The target was an H-type small acid-soluble spore protein from Sporomusaceae, with the sequence: MQQNRAAEIISSSFNFEVTWHGKPVWIESVNKVQNRAEIVILGSQDKCDVPIEELEETGNFESMVD

The starting binder was an antibody Fv: VH: EVQLVESGGGLVQPGGSLRLSCAASGFTVSHKLIHWVRQAPGKGLEWVASIWAMFGITSYADSVKGRFTISADTSKNTAYLQMNSLRAEDTAVYYCARESFTPRGGRRPRFHLSYWGQGTLVTVSS VL: DIQMTQSPSSLSASVGDRVTITCRASQSIDYSLAWYQQKPGKAPKLLIYSDDTLQSGVPSRFSGSRSGTDFTLTISSLQPEDFATYYCQQDYFFMLLLTFGQGTKVEIK

Co-folded model of the target and the binder:
């Protein structure tokens, strides 16, 4: 994932579905200087600092106001 | 339009088994968190189990672990609750529900149950 | 586990009354309370999520608020259609766990 896209996702009114190593994640923050993101793995309490390039979108999304 | 329709409830003896179905329309069942919530007669709501089939994630309340199994069939767009070793305290109306997220804005998203089925009654009685 | 203690368990009120229902969490929580209305023989209906945000189509007489671990649902002027049972619900976002209060039945006086 590109840095600008990660920033768009975190500020969006849409819930864009994101994975890291095939696991669903929530992006907590983006560090644009270091090109890293703080993520939380859904279904666990694992919190990780990962390279933004390792984040992938599934192509699924929804409006958060449904 | 998002809809959830439960079926498969009925009368069953203690120690018996029953499978509930939650047929979904208006969305793909594997892409969303699907929950089972039950309500014993005259009692409050109790969360039972959840599935996020796309990611192979399931979660169970302690009261049903080892006895109940939640699953989904993507080709039928349906979630299931397999209930084994049923007890009298499992008597309830069983609802399926779909969760939605809150908008981003620097806050953590929250799960809330914006879509519910009509419920299906399970009676466990000798 | 976070436990939700809902109070009162029941109340009697008249049309036009201001009604207040409280949920108390056993531990401090942030941004994770929803309120549901349930009428007999019906599924629960989402009223409020994220502590104080009204679900689409919910009348503005319903409001939610938070002070520490105390969460409040308020009906500013009770209407005949508001006689129902109300539940609070907390989700554990990362644990995929849901916890409900035991409910508050609002009855006609």
């Amino acid at each position: 994932m590109q840095q600008n896209r990660a920033a768009e996702i975190i500020s969006s009114s849409f819930n864009f579905e994101v994975t890291w190593h095939g696991k669903p994640v929530w992006i907590e923050s983006v560090n644009k200087v270091q090109n890293r993101a703080e993520i939380v793995i859904l279904g666990s309490q694992d919190k990780c600092d990962v390279p933004i390039e390792e984040l992938e979108e599934t192509g699924n999304f929804e409006s958060m106001v449904d | 339009e998002v809809q959830l329709v439960e079926s498969g409830g009925g009368l069953v003896q203690p120690g018996g088994s029953l499978r509930l179905s939650c047929a979904a329309s208006g969305f793909t069942v594997s892409h969303k968190l699907i929950h089972w919530v039950r309500q014993a007669p005259g009692k409050g709501l109790e969360w039972v189990a959840s599935i996020w089939a796309m990611f192979g994630i399931t979660s169970y309340a302690d009261s049903v672990k080892g006895r109940f199994t939640i699953s989904a069939d993507t080709s039928k767009n349906t979630a299931y609750l397999q209930m084994n070793s049923l007890r009298a305290e499992d008597t309830a109306v069983y609802y399926c529900a779909r969760e939605s997220f809150t908008p981003r804005g620097g806050r953590r998203p929250r799960f809330h149950l914006s879509y519910w089925g009509q419920g299906t009654l399970v009676t466990v009685s000798s | 586990d976070i436990q939700m203690t809902q109070s009162p368990s029941s109340l009697s009120a008249s049309v036009g009354d201001r009604v207040t229902i409280t949920c108390r969490a056993s531990q401090s929580i942030d941004y994770s309370l929803a309120w549901y209305q349930q009428k007999p023989g019906k599924a629960p209906k989402l009223l409020i999520y994220s502590d104080d945000t009204l679900q689409s189509g919910v009348p503005s007489r319903f409001s939610g608020s938070r002070s520490g671990t105390d969460f409040t649902l308020t009906i500013s002027s009770l209407q005949p259609e508001d006689f129902a049972t109300y539940y609070c619900q907390q989700d554990y976002f990362f644990m995929l766990l849901l916890t409900f209060g035991q409910g508050t039945k609002v009855e006609i006086k």

Binder residues are marked VH or VL and numbered sequentially along each chain; unmarked residues belong to the target. All structures and outcomes came from prediction, and no binding was measured experimentally.

The site centred on strands bearing the hydrophobic Pro24, Trp26 and Val40, together with the loop from Leu42 to Gln45. Around them lay helical Ile9 and Ile10, acidic Glu17 and Glu28, and the tail containing Glu62 and Met64. In the starting model, CDR-H2 covered Pro24, CDR-H3 lay across Trp26, and CDR-L3 met the Leu42 loop.

## Design 1: VH 108

The swap VH p.Arg108Lys altered a CDR-H3 residue that formed a salt bridge with Glu28. The design performed on a par with the start in silico and was not retained. Lysine preserved the bridge, suggesting that either positive side chain could serve here.

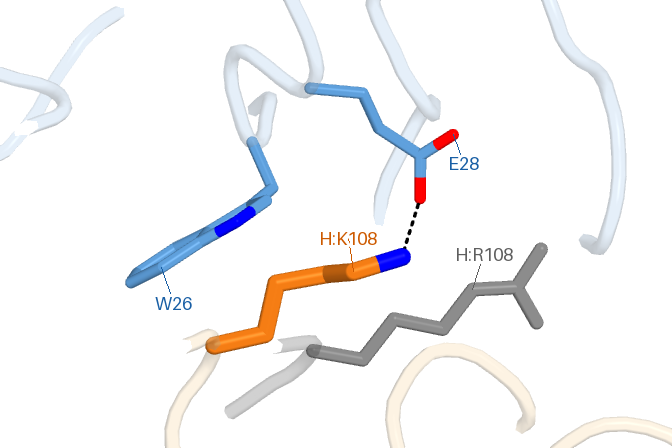
VH p.Arg108Lys near Trp26 and Glu28, with the old side chain gray, the new one orange and target residues blue. Dashes in these pictures mark polar contacts in a single prediction; only those that persist from model to model count as bonds in the text.

## Design 2: VH 57 and VL 94

VH p.Ile57Thr was combined with VL p.Phe94Tyr. The isoleucine had rested against Pro24, while the phenylalanine contacted Val40 and Leu42 and made backbone hydrogen bonds with Gly43 and Ser44.

Predicted binding was essentially unchanged, and the start remained the running best. In a shifted pose, VH Thr57 met Leu42, VL Tyr94 kept only Val40, and VH Trp52 moved onto Trp26. The new packing may have offset what was lost.

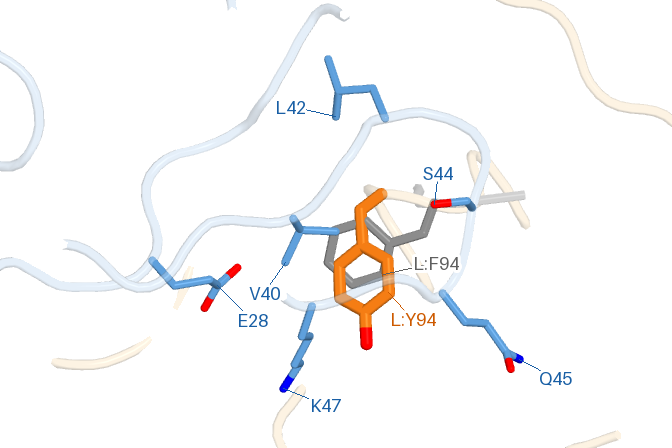
VL p.Phe94Tyr with Val40, Leu42, Ser44 and Gln45.

## Design 3: VH 101 and 104

Both swaps in VH p.Phe101Arg/p.Arg104Asn fell in CDR-H3. The phenylalanine had touched Asn15. The arginine had hydrogen-bonded to the backbone of Ile9 and Ile27 and lain against Ile9, Ile10 and Trp26.

The pair was expected neither to help nor to hurt, and was set aside. VH Asn104 found no stable partner, but VH Gly106 bonded to the Ile10 backbone, and VH Arg101 took over a salt bridge to Glu62 from VH Arg98. The loop apparently compensated for the missing arginine.

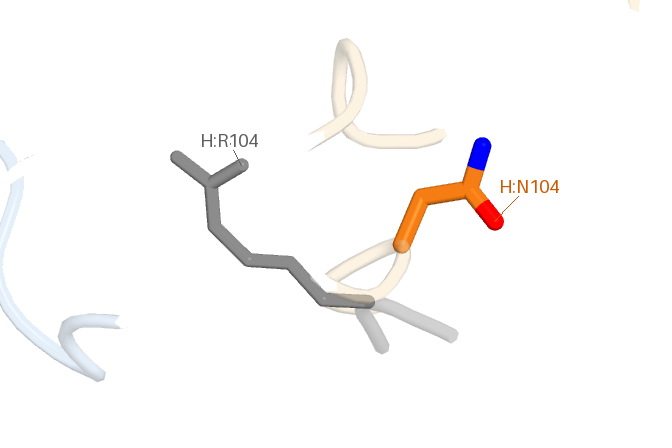
VH p.Arg104Asn, with the old binder overlaid on the new pose and no target residue near enough to draw.

## Design 4: VH 104 and VL 93

VH p.Arg104Phe removed the same arginine, and VL p.Phe93Trp enlarged a CDR-L3 ring that contacted Trp26 and Leu42. In silico the design matched the start, which stayed in place.

The pose moved, bringing VH Phe104 to Glu17 and VL Trp93 against Trp26 and Val40. New backbone hydrogen bonds from CDR-H3 to Val25 and Glu62 perhaps balanced the lost contacts, including the VH Arg98 salt bridge.

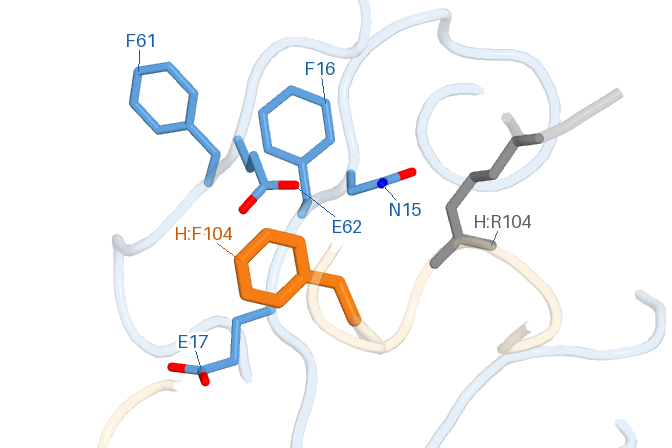
VH p.Arg104Phe near Asn15, Glu17 and Glu62, with the old binder overlaid on the new pose.

## Design 5: VH 54 and 102

VH p.Met54Lys/p.Thr102Gly replaced a CDR-H2 methionine lying against Thr58 and a CDR-H3 threonine that grazed Met64. This design outperformed the start in silico and became the running best.

VH Lys54 formed a salt bridge with Glu17, while VH Gly102 stayed peripheral. VH Arg104 gained a hydrogen bond to the Ile10 backbone and VH Arg107 one to Trp26, although VH Arg98 released Glu62. Charge pairing and a more pliable loop were both plausible causes, and their effects could not be separated.

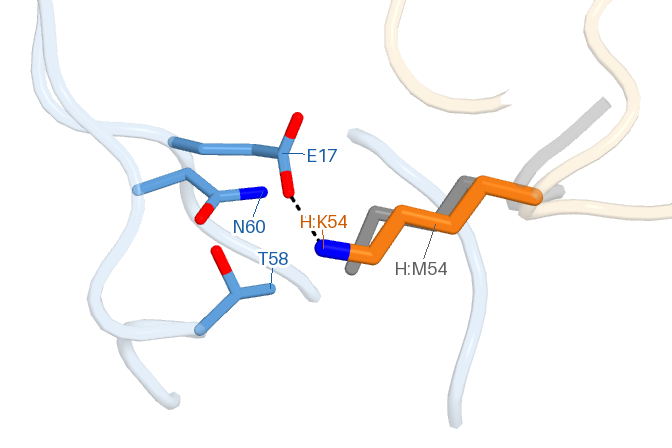
VH p.Met54Lys with Glu17, Thr58 and Asn60.

## Design 6: VL 55

VL p.Gln55Lys changed a CDR-L2 residue with no persistent target contact. The swap was expected to help binding and was carried forward.

The lysine lay against Asp66, the last residue of the target sequence, and formed a salt bridge with it. VL Tyr49 and VL Ser56 also engaged Asp66. The added charge probably anchored the acidic tail where these neighbours could reach it.

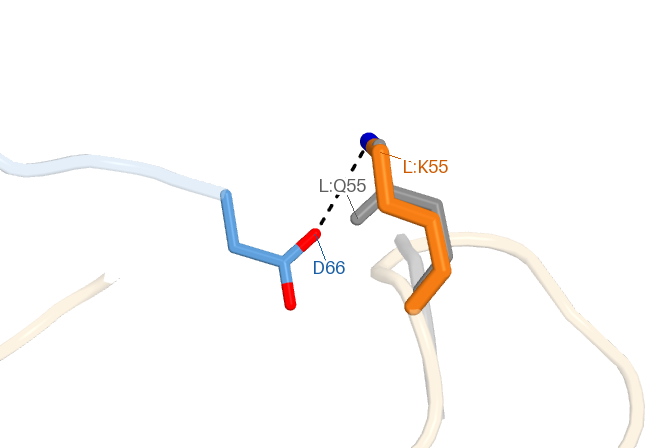
VL p.Gln55Lys beside Asp66, with the old binder overlaid on the new pose.

## Design 7: VH 55 and 104

In VH p.Phe55Leu/p.Arg104Lys, the outgoing phenylalanine had covered Glu17, Thr19 and Pro24. The arginine had bonded to the backbone of Ile10 and Ile27 and contacted Trp26.

The design underperformed the running best by a wide margin in silico and was discarded. The binder could not be placed reliably, so contacts offered no explanation. Earlier designs had tolerated losing VH Arg104, which cast some suspicion on removal of the ring, though the arginine may have mattered more in this background.

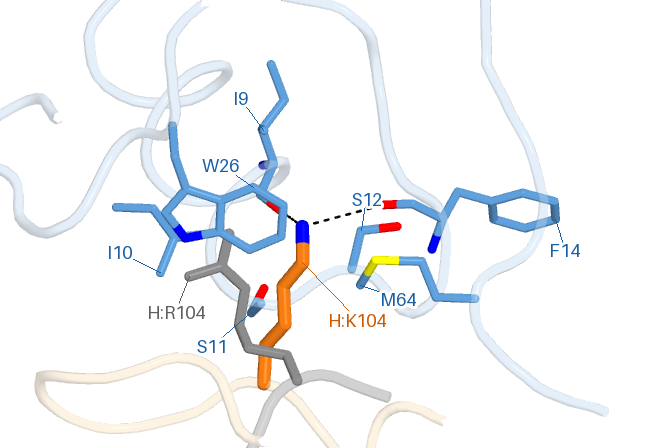
VH p.Arg104Lys with Ile9, Ile10, Trp26 and Met64.

## Design 8: VH 107 and 108

VH p.Arg107Gly/p.Arg108Lys changed adjacent arginines in CDR-H3. The first formed salt bridges with Glu28 and Glu38 and a backbone hydrogen bond to Trp26; the second now only brushed Trp26 and Glu28.

The pair was expected to hurt binding and was dropped. VH Gly107 kept the backbone bond but could not pair with the glutamates, and VH Lys108 sat near the like-charged Lys47. Since that lysine swap had been neutral in the starting design, the lost bridges seemed the likelier cause, with repulsion possibly contributing.

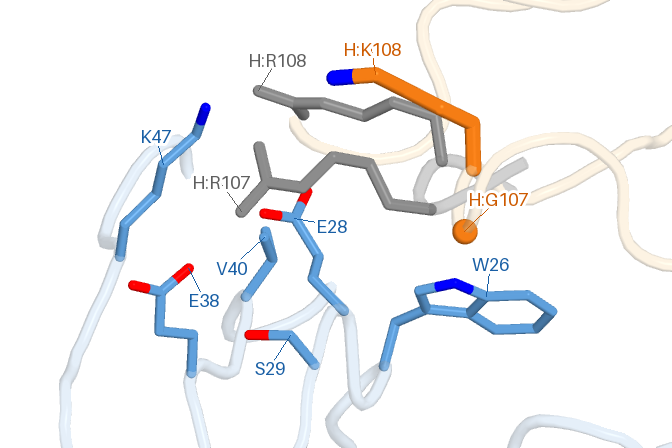
VH p.Arg107Gly/p.Arg108Lys with Trp26, Glu28, Glu38 and Lys47.

## Design 9: VH 102 and 109

VH p.Gly102Ala/p.Pro109Lys replaced a glycine lightly touching Met64 and Val65 and a proline resting on Trp26. It underperformed severely in silico and went no further.

VH Lys109 still reached Trp26, but the pose shifted, VH Arg107 lost its bond to Trp26, and VL Tyr49 and VL Lys55 lost their packing against Asp66. Glycine permits unusual backbone angles and proline restricts them, so either swap may have reshaped CDR-H3.

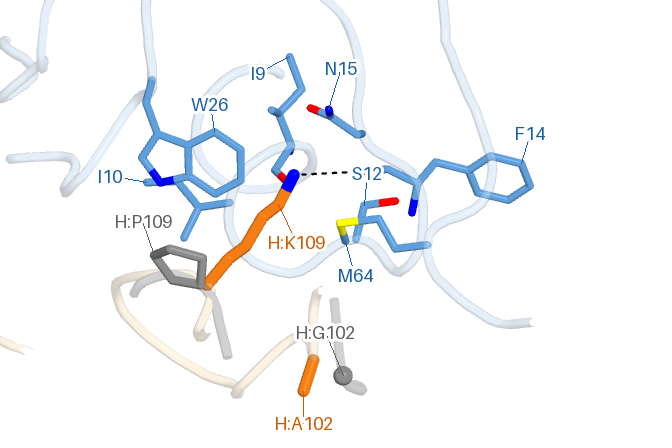
VH p.Gly102Ala/p.Pro109Lys near Asn15, Trp26 and Met64, with the old binder overlaid on the new pose.

## Design 10: VH 32 and VL 56

VH p.Lys32Tyr altered the CDR-H1 partner in a salt bridge with Glu62. It came with VL p.Ser56Lys, at a serine that nestled against Asp66 and bonded to it through its backbone.

The running best outperformed this design in silico and was kept. Both new residues made only marginal contact with those acids. Tyrosine could not supply the lost charge, and the long lysine probably fitted poorly where serine had sat close.

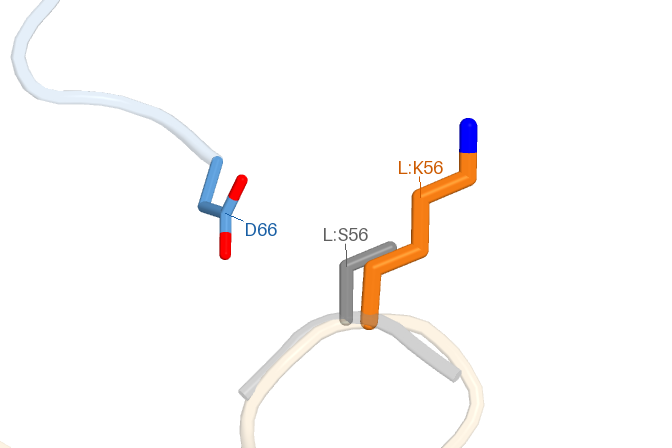
VL p.Ser56Lys beside Asp66, with the old binder overlaid on the new pose.

## Design 11: VH 103 and 107

VH p.Pro103Phe/p.Arg107Lys exchanged a proline skimming Met64, Val65 and Asp66, along with the arginine bridging Glu28 and Glu38. The swaps were expected to hurt, and neither was retained.

VH Phe103 gained packing with Met64, but VH Lys107 held no lasting contact, and VH Phe101 and VH Arg104 came away from Trp26. Lysine may have lacked the reach of arginine, or removing the proline may have displaced the loop.

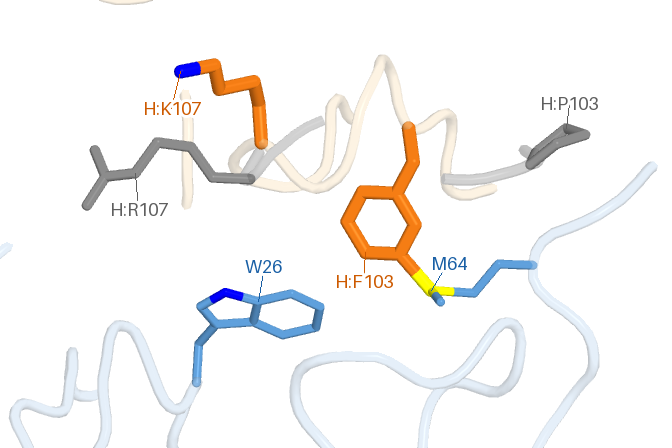
VH p.Pro103Phe/p.Arg107Lys near Trp26 and Met64, with the old binder overlaid on the new pose.

## Design 12: VL 92 and 93

VL p.Tyr92Met/p.Phe93Ile removed CDR-L3 rings near Gln45, which the tyrosine touched lightly and the phenylalanine more fully. The design underperformed in silico, leaving the running best unchanged.

VL Met92 and VL Ile93 only grazed Gln45 and Gly43, respectively. More distant contacts with Trp26 and Asp66 were also lost, suggesting a subtle change in how the binder sat, though the local contacts did not show why.

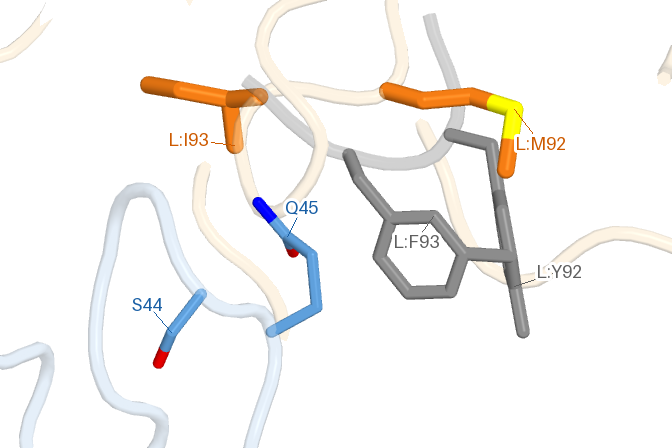
VL p.Tyr92Met/p.Phe93Ile with Ser44 and Gln45.

## Design 13: VL 93 and 94

VL p.Phe93Ser/p.Phe94Ala replaced the phenylalanines lying against Gln45 and Leu42, respectively. The result outperformed the running best in silico and succeeded it.

VL Ser93 and VL Ala94 formed backbone-to-backbone hydrogen bonds with Ser44 and Gly43. Small side chains probably let the loops approach closely, in a pairing like the one seen at the start. Neither swap was tested alone.

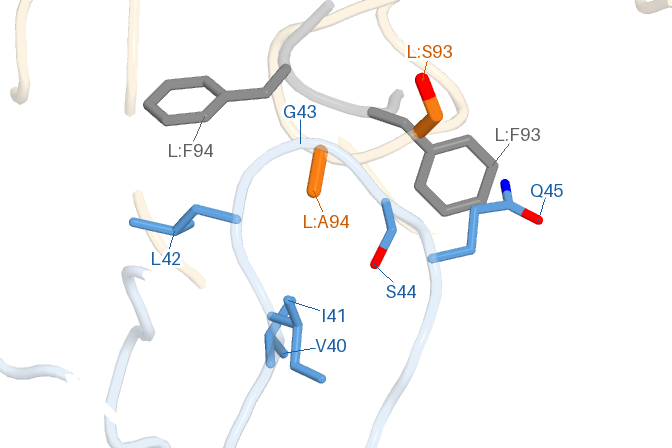
VL p.Phe93Ser/p.Phe94Ala with Leu42, Gly43, Ser44 and Gln45.

## Design 14: VH 101 and 107

VH p.Phe101Leu/p.Arg107Gly again removed the arginine at Glu28 and Glu38. The phenylalanine by now contacted Trp26, Leu42 and Met64 and made a backbone hydrogen bond with Val65.

Expected to hurt binding, the pair was rejected. VH Leu101 touched Asn15, Trp26 and Met64 but lost Leu42 and Val65. The glutamate bridges disappeared, as did one between VL Asp30 and Lys47. Reduced packing and lost charge pairing could each have contributed.

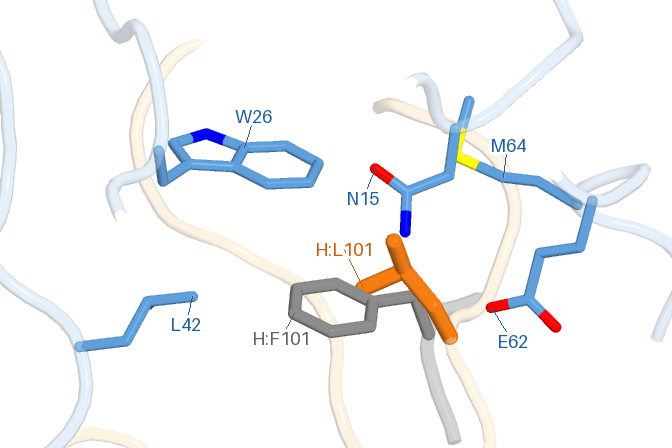
VH p.Phe101Leu with Asn15, Trp26, Leu42 and Met64.

## Design 15: VH 55 and 107

VH p.Phe55Tyr/p.Arg107Gly added a hydroxyl to the ring covering Glu17, Thr19 and Pro24, and removed the same bridging arginine. The combination underperformed in silico and was not adopted.

VH Tyr55 hydrogen-bonded to Glu17 and still covered Thr19 and Pro24, but contacts elsewhere with Pro24, Ile10 and Val65 were lost. Every design replacing VH Arg107 had fared worse, which pointed to the glycine swap and left the value of tyrosine unresolved.

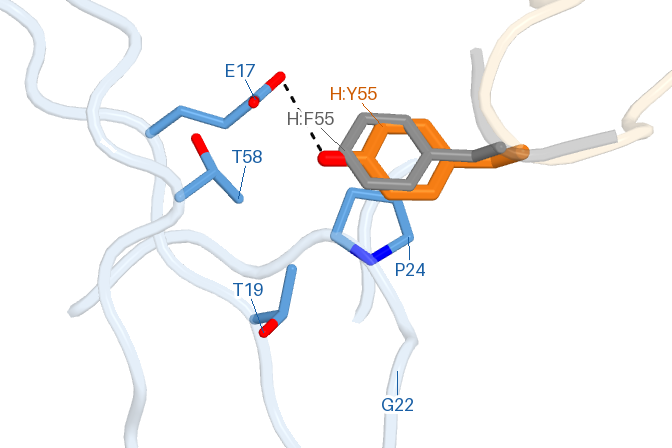
VH p.Phe55Tyr with Glu17, Thr19 and Pro24.

## Design 16: VL 31 and 56

VL p.Tyr31Asp/p.Ser56Leu changed a CDR-L1 tyrosine at the fringe of Val40 and Lys47, and the serine bonded to Asp66. Together the swaps were expected to hurt, so the running best stood.

VL Asp31 found no stable partner, and salt bridges from VL Asp30 to Lys47 and from VH Arg107 to Glu28 were lost. VL Leu56 touched Asp66 without the hydrogen bond, although VH His112 gained one. As in design 10, a larger residue may have disturbed the fit at VL 56, but the accompanying swap could also have been responsible.

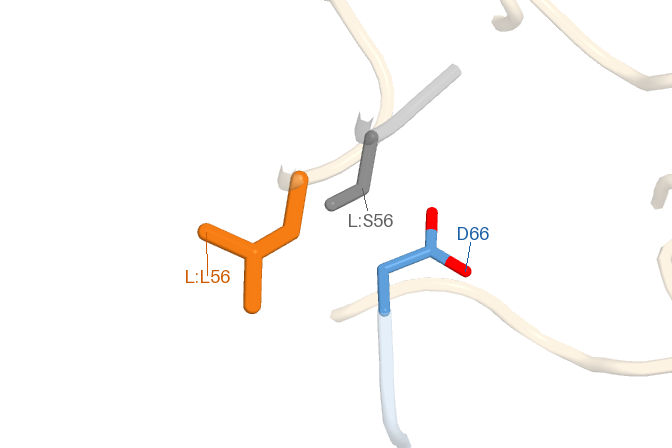
VL p.Ser56Leu beside Asp66.

## The resulting binder and the target's preferences

The best design overall was design 13, carrying VH p.Met54Lys/p.Thr102Gly and VL p.Gln55Lys/p.Phe93Ser/p.Phe94Ala. It greatly outperformed the start in silico, with an interface predicted at moderate confidence.

Its sequence was: VH: EVQLVESGGGLVQPGGSLRLSCAASGFTVSHKLIHWVRQAPGKGLEWVASIWAKFGITSYADSVKGRFTISADTSKNTAYLQMNSLRAEDTAVYYCARESFGPRGGRRPRFHLSYWGQGTLVTVSS VL: DIQMTQSPSSLSASVGDRVTITCRASQSIDYSLAWYQQKPGKAPKLLIYSDDTLKSGVPSRFSGSRSGTDFTLTISSLQPEDFATYYCQQDYSAMLLLTFGQGTKVEIK

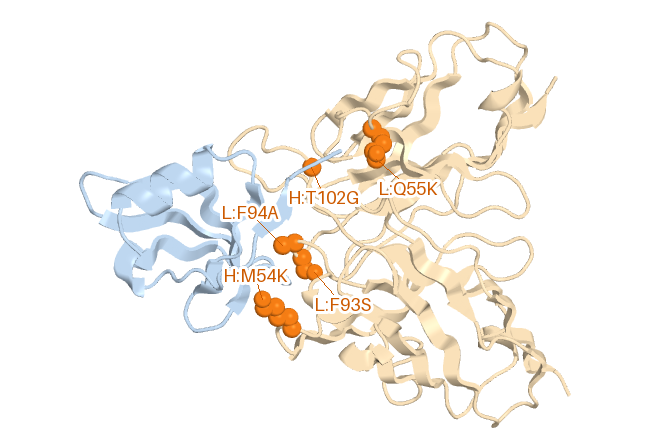
The whole final complex, with the target pale blue, the binder pale orange and side chains differing from the start as orange spheres.

The predictions favored positive side chains facing the target's acids: VL Lys55 at Asp66, VH Lys54 at Glu17, VH Lys32 at Glu62, and VH Arg107 at Glu28 and Glu38. Only the benefit of VL Lys55 was isolated by a single swap. Within this charged rim, they favored aromatic rings at VH 55, over Thr19 and Pro24, and at VH 101, against Trp26, Leu42 and Met64. VH Arg104 held the target backbone at Ile10 and Ile27, although it had been replaceable early on. At Gly43 and Ser44, small residues at VL 93 and 94 were preferred, apparently because they allowed backbone pairing.

On the evidence of paired swaps, the predictions argued against replacing VH Arg107, even with lysine, against enlarging VL Ser56, and against removing the rings at VH 55 and VL 92. They also favored leaving VH Gly102, VH Pro103 and VH Pro109 intact, since these probably set the shape of the loop that spanned Trp26 and the target's tail.